Residue replacements in a nanobody designed against a DUF4325 domain-containing protein

The target was a DUF4325 domain-containing protein from Fusobacteriia, possibly a single domain of it: MHIIVKNFLELGRDVLYSNIKRNFEKGKKLVLDFRGIDEIDEEFLGETLGRVIEEHNFQAISTQINFINVNNDIKKSIKKLI

Starting nanobody, numbered sequentially along the chain: QVQLVESGGGSVQAGGSLRLSCAASGKADSILYYGWFRQAPGKEREGVAALRRSDGSTYYADSVKGRFTVSLDNAKNTVYLQMNSLKPEDTALYYCAAHLFGIRRPLSPESYFYWGQGTQVTVSA

Structure prediction before any mutation:
Amino acid sequence: MHIIVKNFLELGRDVLYSNIKRNFEKGKKLVLDFRGIDEIDEEFLGETLGRVIEEHNFQAISTQINFINVNNDIKKSIKKLI
Amino acid sequence: QVQLVESGGGSVQAGGSLRLSCAASGKADSILYYGWFRQAPGKEREGVAALRRSDGSTYYADSVKGRFTVSLDNAKNTVYLQMNSLKPEDTALYYCAAHLFGIRRPLSPESYFYWGQGTQVTVSA
Repeated sequence: MHIIVKNFLELGRDVLYSNIKRNFEKGKKLVLDFRGIDEIDEEFLGETLGRVIEEHNFQAISTQINFINVNNDIKKSIKKLI
Repeated sequence: QVQLVESGGGSVQAGGSLRLSCAASGKADSILYYGWFRQAPGKEREGVAALRRSDGSTYYADSVKGRFTVSLDNAKNTVYLQMNSLKPEDTALYYCAAHLFGIRRPLSPESYFYWGQGTQVTVSA
């Protein structure tokens, strides 16, 4: 499953959270694509990806998620969730 | 967080061997991929070798296949790079890298979030 994060900035945090959670819980591998995003609000990321990470065993989730199109600022934000 | 400390660099004549070590600490048990990278002066950082911890799969750049071997001691959270038949072209600063999530291209530096400070390898003609 390929999720373009930028498309959810207007749709809202609950929509992105639900999409990540549903696809992960169905055992689907996820590609989180940060194209078109130079920085991301840490609360937005915490309430979406971060919430799914907290709700699951880290080993189970980490093998199913790939990140692409991440710059250094986005990498820093993701590292804070871990 | 993950901390990585490289060691084992040095000077050697062409044809010689060196073994690099990278000790991982912090959340080291969560590491899924280890990578070895190198950067020569004036060049971009390039992938040398990588290892997926879950199944022991290894990946090598074409320029080092048959000469370099990556391996892992899980008990010590230490990854190694055995470098044989060294050439002057192997001269570079060598970096250990780690990632806790999936990677599509294990030899791509942009895929790794955690990096050591590097250890110098110099190969004389």

All structures and effects described here came from computational prediction, and none was measured.

1. Predicted affinity for the nanobody with F101→L and Y114→W fell sharply. In the starting design, F101 of CDR3 lay against target F58, S62, I65, F67 and I82, while Y114 rested on target K79. The variant had no reliable bound arrangement. Leucine may have filled the largely nonpolar site less well than a phenyl ring, but the two replacements could not be judged separately. The starting design remained the working design.

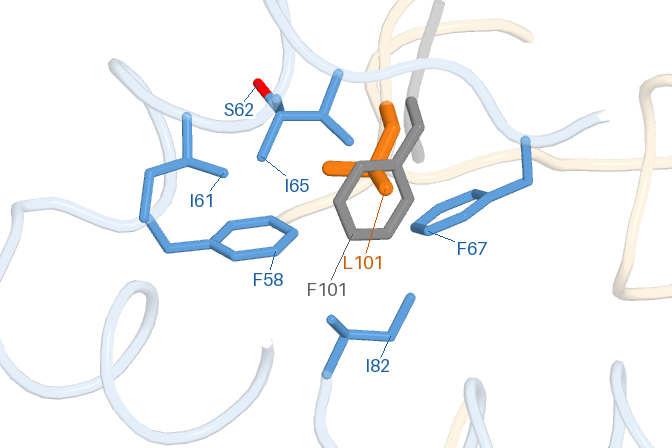
F101→L beside target F58, I61, S62, I65, F67 and I82, with the old side chain gray, the new one orange and target residues blue. Each close-up shows one of several predicted models, with close polar atoms joined by dashes; the description keeps to bonds found in a majority of the models.

2. With L100→I and F101→L, the binder was expected to lose much of its affinity. L100 had adjoined F101 in CDR3, touching target F58 and I82, and no dependable complex emerged once both were changed. The shared F101→L cast suspicion on the loss of the ring, although isoleucine's branch near the backbone might also have interfered. Neither was kept.

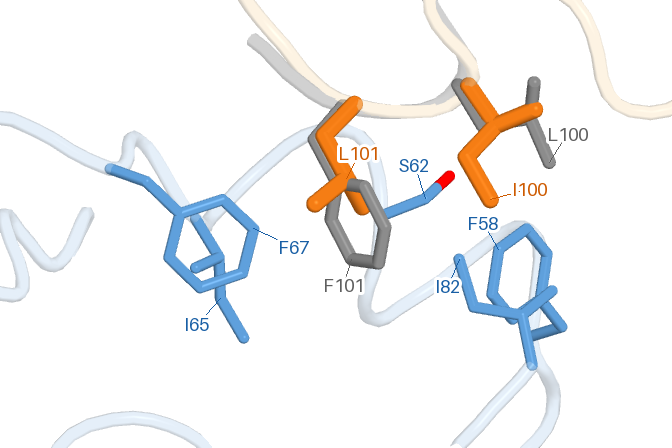
L100→I and F101→L, laid onto the earlier pose, with target F58, S62, I65, F67 and I82.

3. The modelled interaction between the target and the R104→K variant was essentially unaffected. Arginine at this CDR3 position only grazed target N66, and lysine did the same. Exchanging one long, positive side chain for another apparently mattered little at the edge of the interface, and R104 stayed.

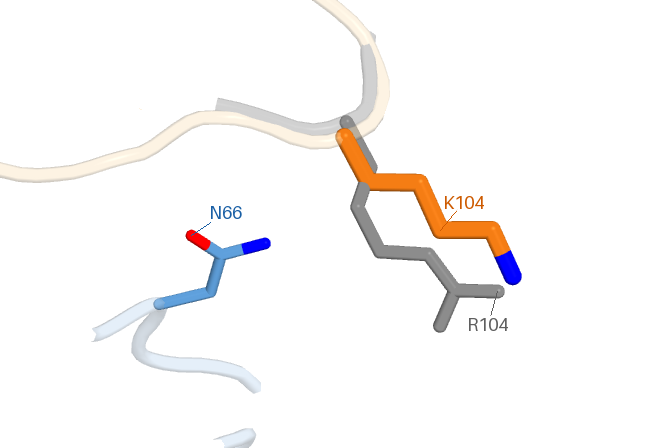
R104→K beside target N66.

4. The Y112→Q variant's computed affinity was far lower than that of the working design. Y112, in CDR3, had made only marginal contact with target K75, yet the variant could not be placed confidently on the target. So slight a contact did not explain the loss. The aromatic ring may have supported the loop's own shape, and tyrosine was retained.

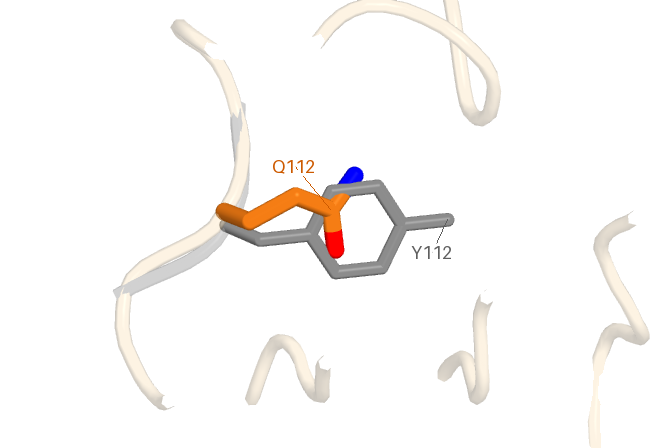
Y112→Q, laid onto the earlier pose, with no target residue near enough to be drawn.

5. Predicted affinity for the S30→L variant rose greatly. This CDR1 position met target F58 both before and after the replacement. The partner was thus unchanged, but leucine presumably covered the aromatic ring with more nonpolar surface than the small, polar serine could offer. This became the working design.

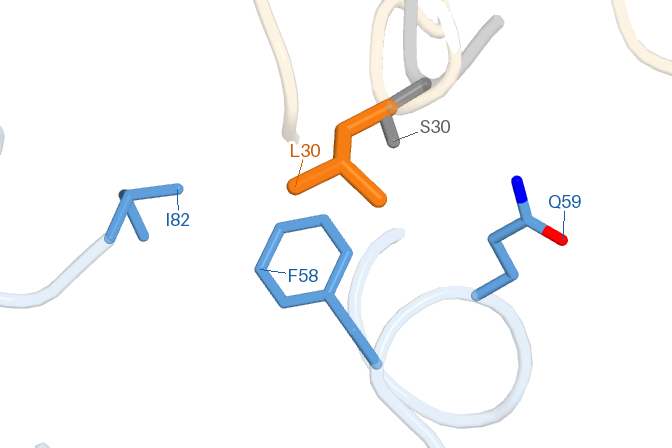
S30→L with target F58, Q59 and I82.

6. With E110→D in CDR3, affinity was expected to hold steady. In the working design, E110 just brushed target K75, whereas D110 formed a backbone hydrogen bond to it. Shortening the side chain preserved its negative charge, and the bond brought no evident advantage. E110 remained.

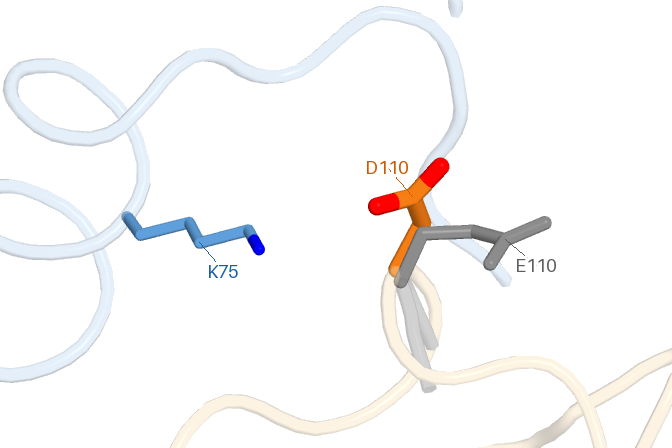
E110→D beside target K75.

7. The modelled interaction between the target and the variant with L32→I, F101→S and Y114→I suffered severely. L32 of CDR1 had rested on target T63, F101 on the patch around F58 and F67, and Y114 on K79. No trustworthy pose remained. A small, polar serine seemed a poor substitute for the extensively packed F101, though any of the three replacements could have contributed. All were discarded.

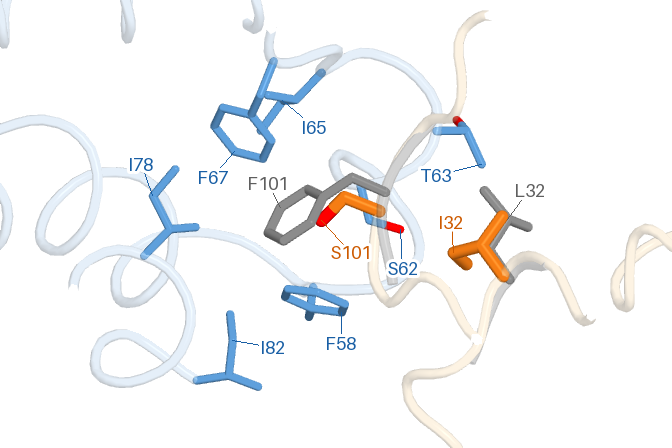
L32→I and F101→S, laid onto the earlier pose, with target residues including F58, T63, F67 and I82.

8. With L30→S, F101→H and Y114→F, computed affinity was far below the working design's. The binding position again became uncertain. Restoring serine undid the favorable replacement beside target F58, histidine put a smaller, more polar ring at 101, and phenylalanine removed the hydroxyl of the residue that lay on target K79. Their separate costs were unknown, and none was carried forward.

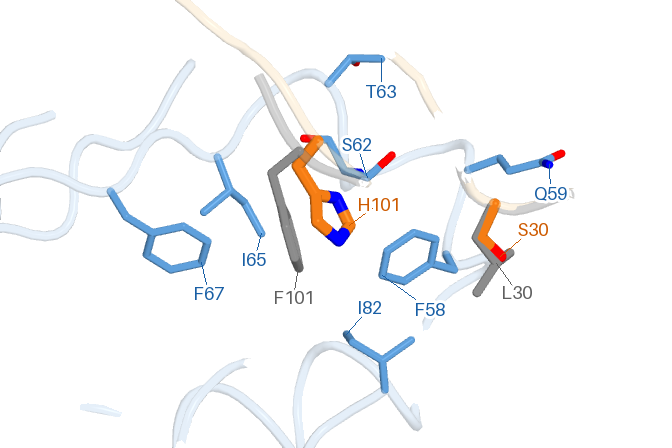
L30→S and F101→H, laid onto the earlier pose, with target residues including F58, Q59, I65 and F67.

9. Predicted affinity for the F113→L variant dropped steeply. F113, in CDR3, had reached target F67, V70, K75, I78 and K79. Leucine kept the lysine contacts and the backbone hydrogen bond to K79 but lost F67, V70 and I78. Binder K27 also stopped packing against target I82, while Y112 gained a backbone hydrogen bond to K75. The ring's reach into the nonpolar part of this site was probably what mattered, and F113 was retained.

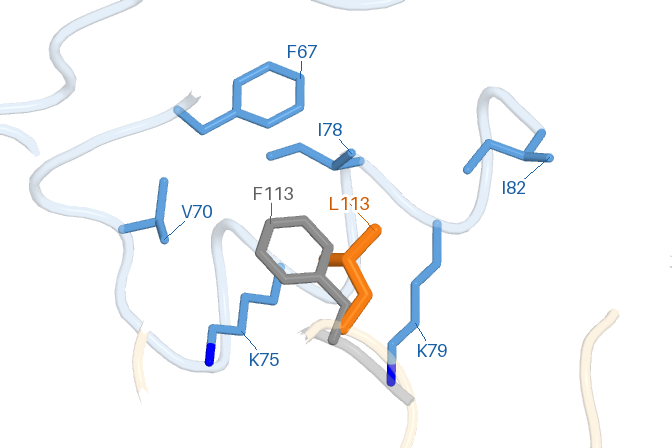
F113→L among target F67, V70, K75, I78, K79 and I82.

10. Carrying F101→Y alone, the binder was expected to bind far more weakly. Tyrosine preserved the ring that had met target F58, I65, F67 and I82, yet no convincing complex was obtained. Its hydroxyl probably lacked room or a polar partner there. Together with the leucine, serine and histidine designs, this suggested a site closely matched to phenylalanine, which stayed.

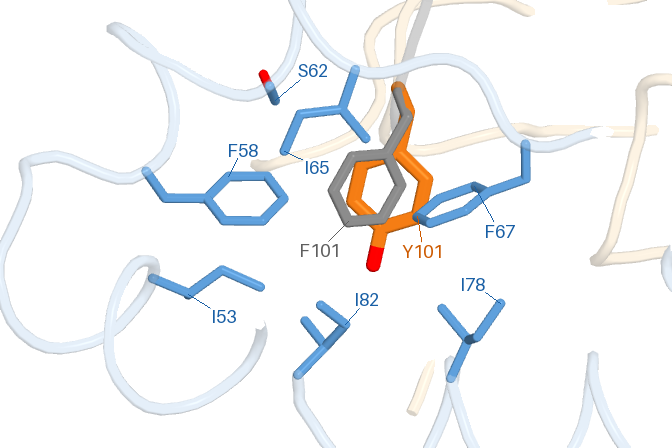
F101→Y, laid onto the earlier pose, with target residues including I53, F58, I65, F67 and I82.

11. The modelled interaction between the target and the variant with L100→V and G102→V suffered. The shorter V100 still touched target F58 but no longer reached I82, and binder K27 also lost its packing there. V102 kept glycine's backbone-to-backbone hydrogen bonds with target S62 and I65 and added packing against I65 and N66. Either the losses at I82 or the branched side chain at 102 might have been responsible. Both replacements were dropped.

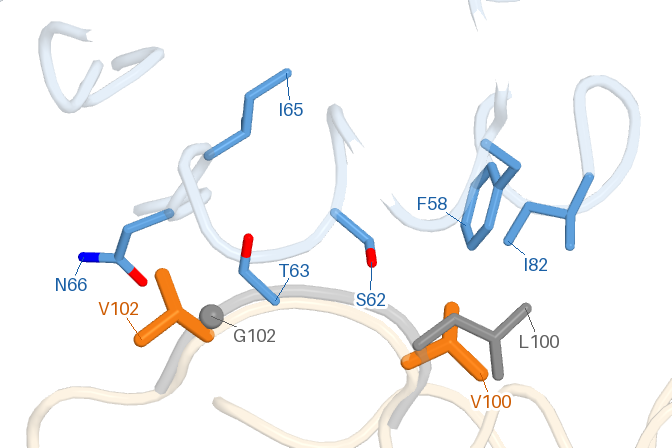
L100→V and G102→V with target residues including F58, S62, I65, N66 and I82.

12. The Y114→Q variant's computed affinity was lower than the working design's. Glutamine still lay against target K79, and binder F101 even gained contact with target I53, so the contacts alone did not account for the decline. A broad aromatic face may have suited the lysine's hydrocarbon stem better than a flexible amide did. Y114 was kept.

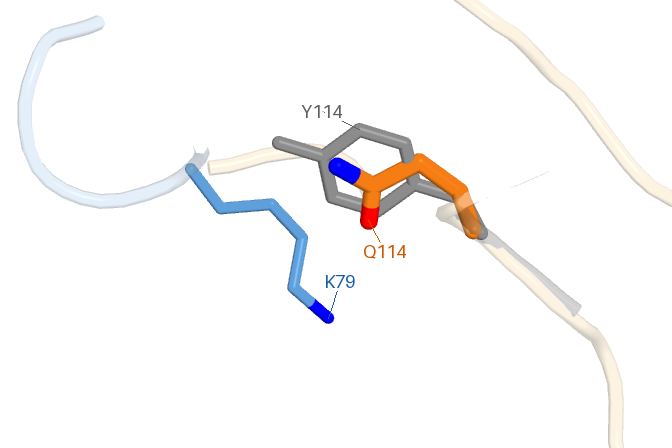
Y114→Q beside target K79.

13. Predicted affinity for the variant with G102→A and Y112→W went up. A102 preserved the main-chain bonds to target S62 and I65, and W112 made a backbone hydrogen bond to target K75, which tyrosine had scarcely touched. Binder L100 gained a backbone bond to S62, while F113 lost contact with V70. A less flexible backbone at 102 or a larger ring at 112 might have steadied CDR3, but neither was tested alone. Both entered the working design.

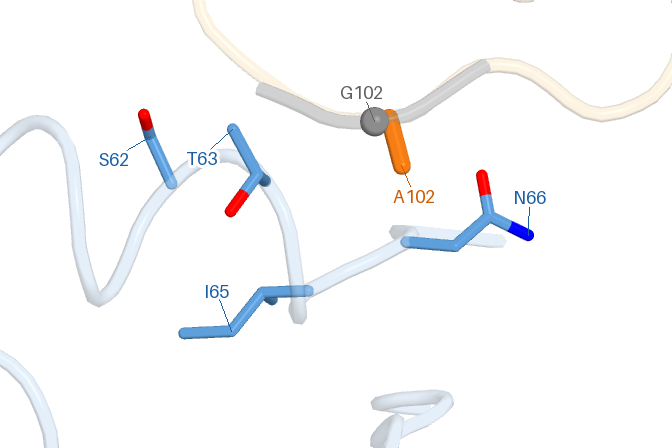
G102→A with target S62, T63, I65 and N66.

14. With Y33→W, S54→G and R104→S, affinity was expected to rise. Positions 33 in CDR1 and 54 in CDR2 made no consistent target contact before or after. S104 formed a hydrogen bond to target N66, which arginine had only skimmed, and binder F113 regained V70. The short polar side chain offered a plausible explanation, though indirect effects from the other two could not be excluded. All three joined the working design.

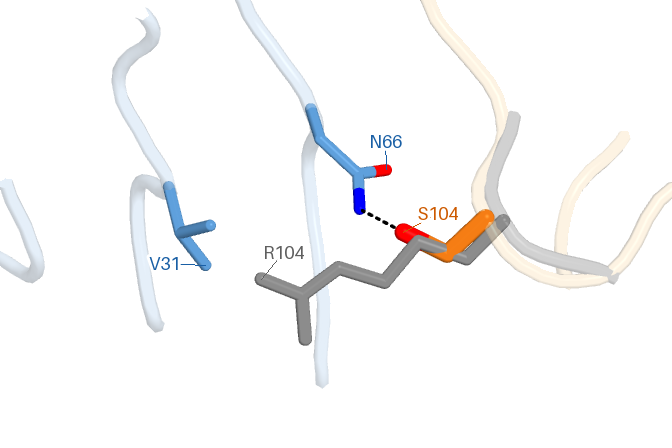
R104→S with target V31 and N66.

15. The modelled interaction between the target and the L32→K variant suffered. Lysine kept leucine's contact with target T63 and extended to Q59, and binder A102 gained contact with N66. These additions did not explain the decline. Bringing a charge against this uncharged stretch of helix may have cost more than they returned, and leucine stayed.

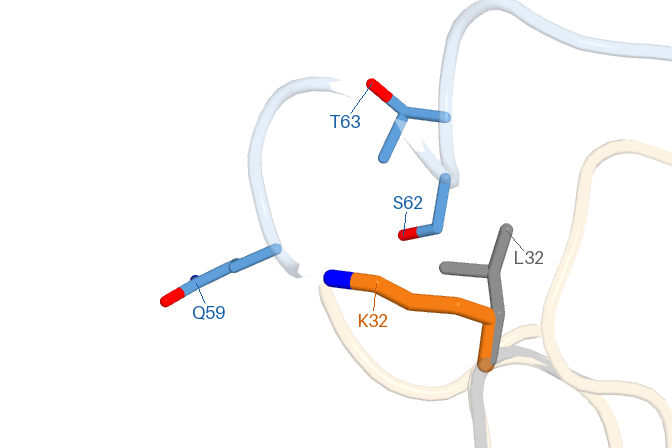
L32→K with target Q59, S62 and T63.

16. With L32→Q and W112→F, computed affinity was lower than that of the working design. Q32 remained against target T63 and added a hydrogen bond to S62, while F112 preserved the backbone bond to K75. Greater polarity at 32 would fit the lysine result, but the smaller ring at 112 could equally have been responsible. Neither was adopted.

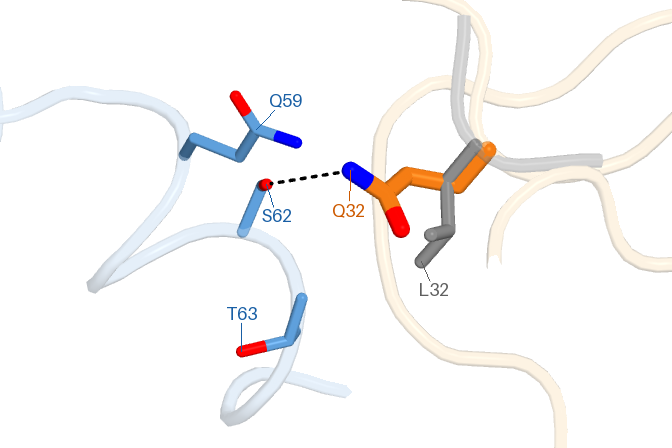
L32→Q with target Q59, S62 and T63.

Design 14 was the best overall, with a confidently modelled interface and far higher predicted affinity than the start. It carried S30→L, Y33→W, S54→G, G102→A, R104→S and Y112→W.

Final nanobody: QVQLVESGGGSVQAGGSLRLSCAASGKADLILWYGWFRQAPGKEREGVAALRRGDGSTYYADSVKGRFTVSLDNAKNTVYLQMNSLKPEDTALYYCAAHLFAISRPLSPESWFYWGQGTQVTVSA

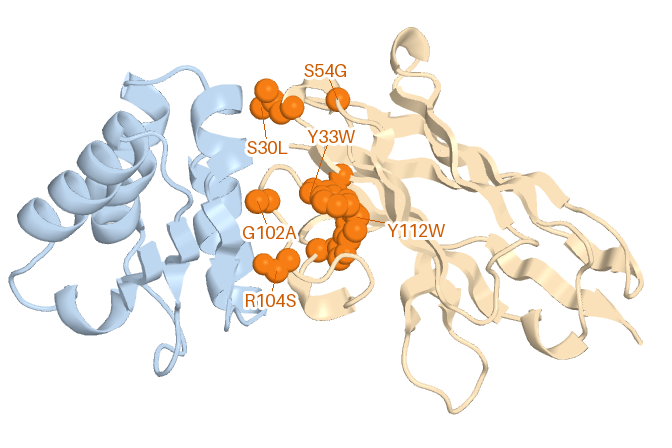
The final complex, with the target pale blue, the binder pale orange and side chains differing from the start as orange spheres.

For this target, the predictions favored two phenylalanines in CDR3: F101 against target F58, I65, F67 and I82, and F113 against F67, V70, I78 and the neighboring lysines. Around them, they favored leucines at binder positions 30 and 100 beside target F58, leucine at 32 on T63, tyrosine at 114 on K79 and an aromatic residue at 112, with tryptophan in the best design. That design also had a small residue at 102, its backbone paired with target S62 and I65, and serine at 104 bonded to N66, although both arrived alongside other replacements.

The predictions disfavored tyrosine at 101, leucine at 113, serine at 30, lysine at 32 and glutamine at 112 or 114, and no design lacking F101 fared well. Added contacts were an unreliable guide to predicted affinity, and well-fitted nonpolar side chains appeared to matter more.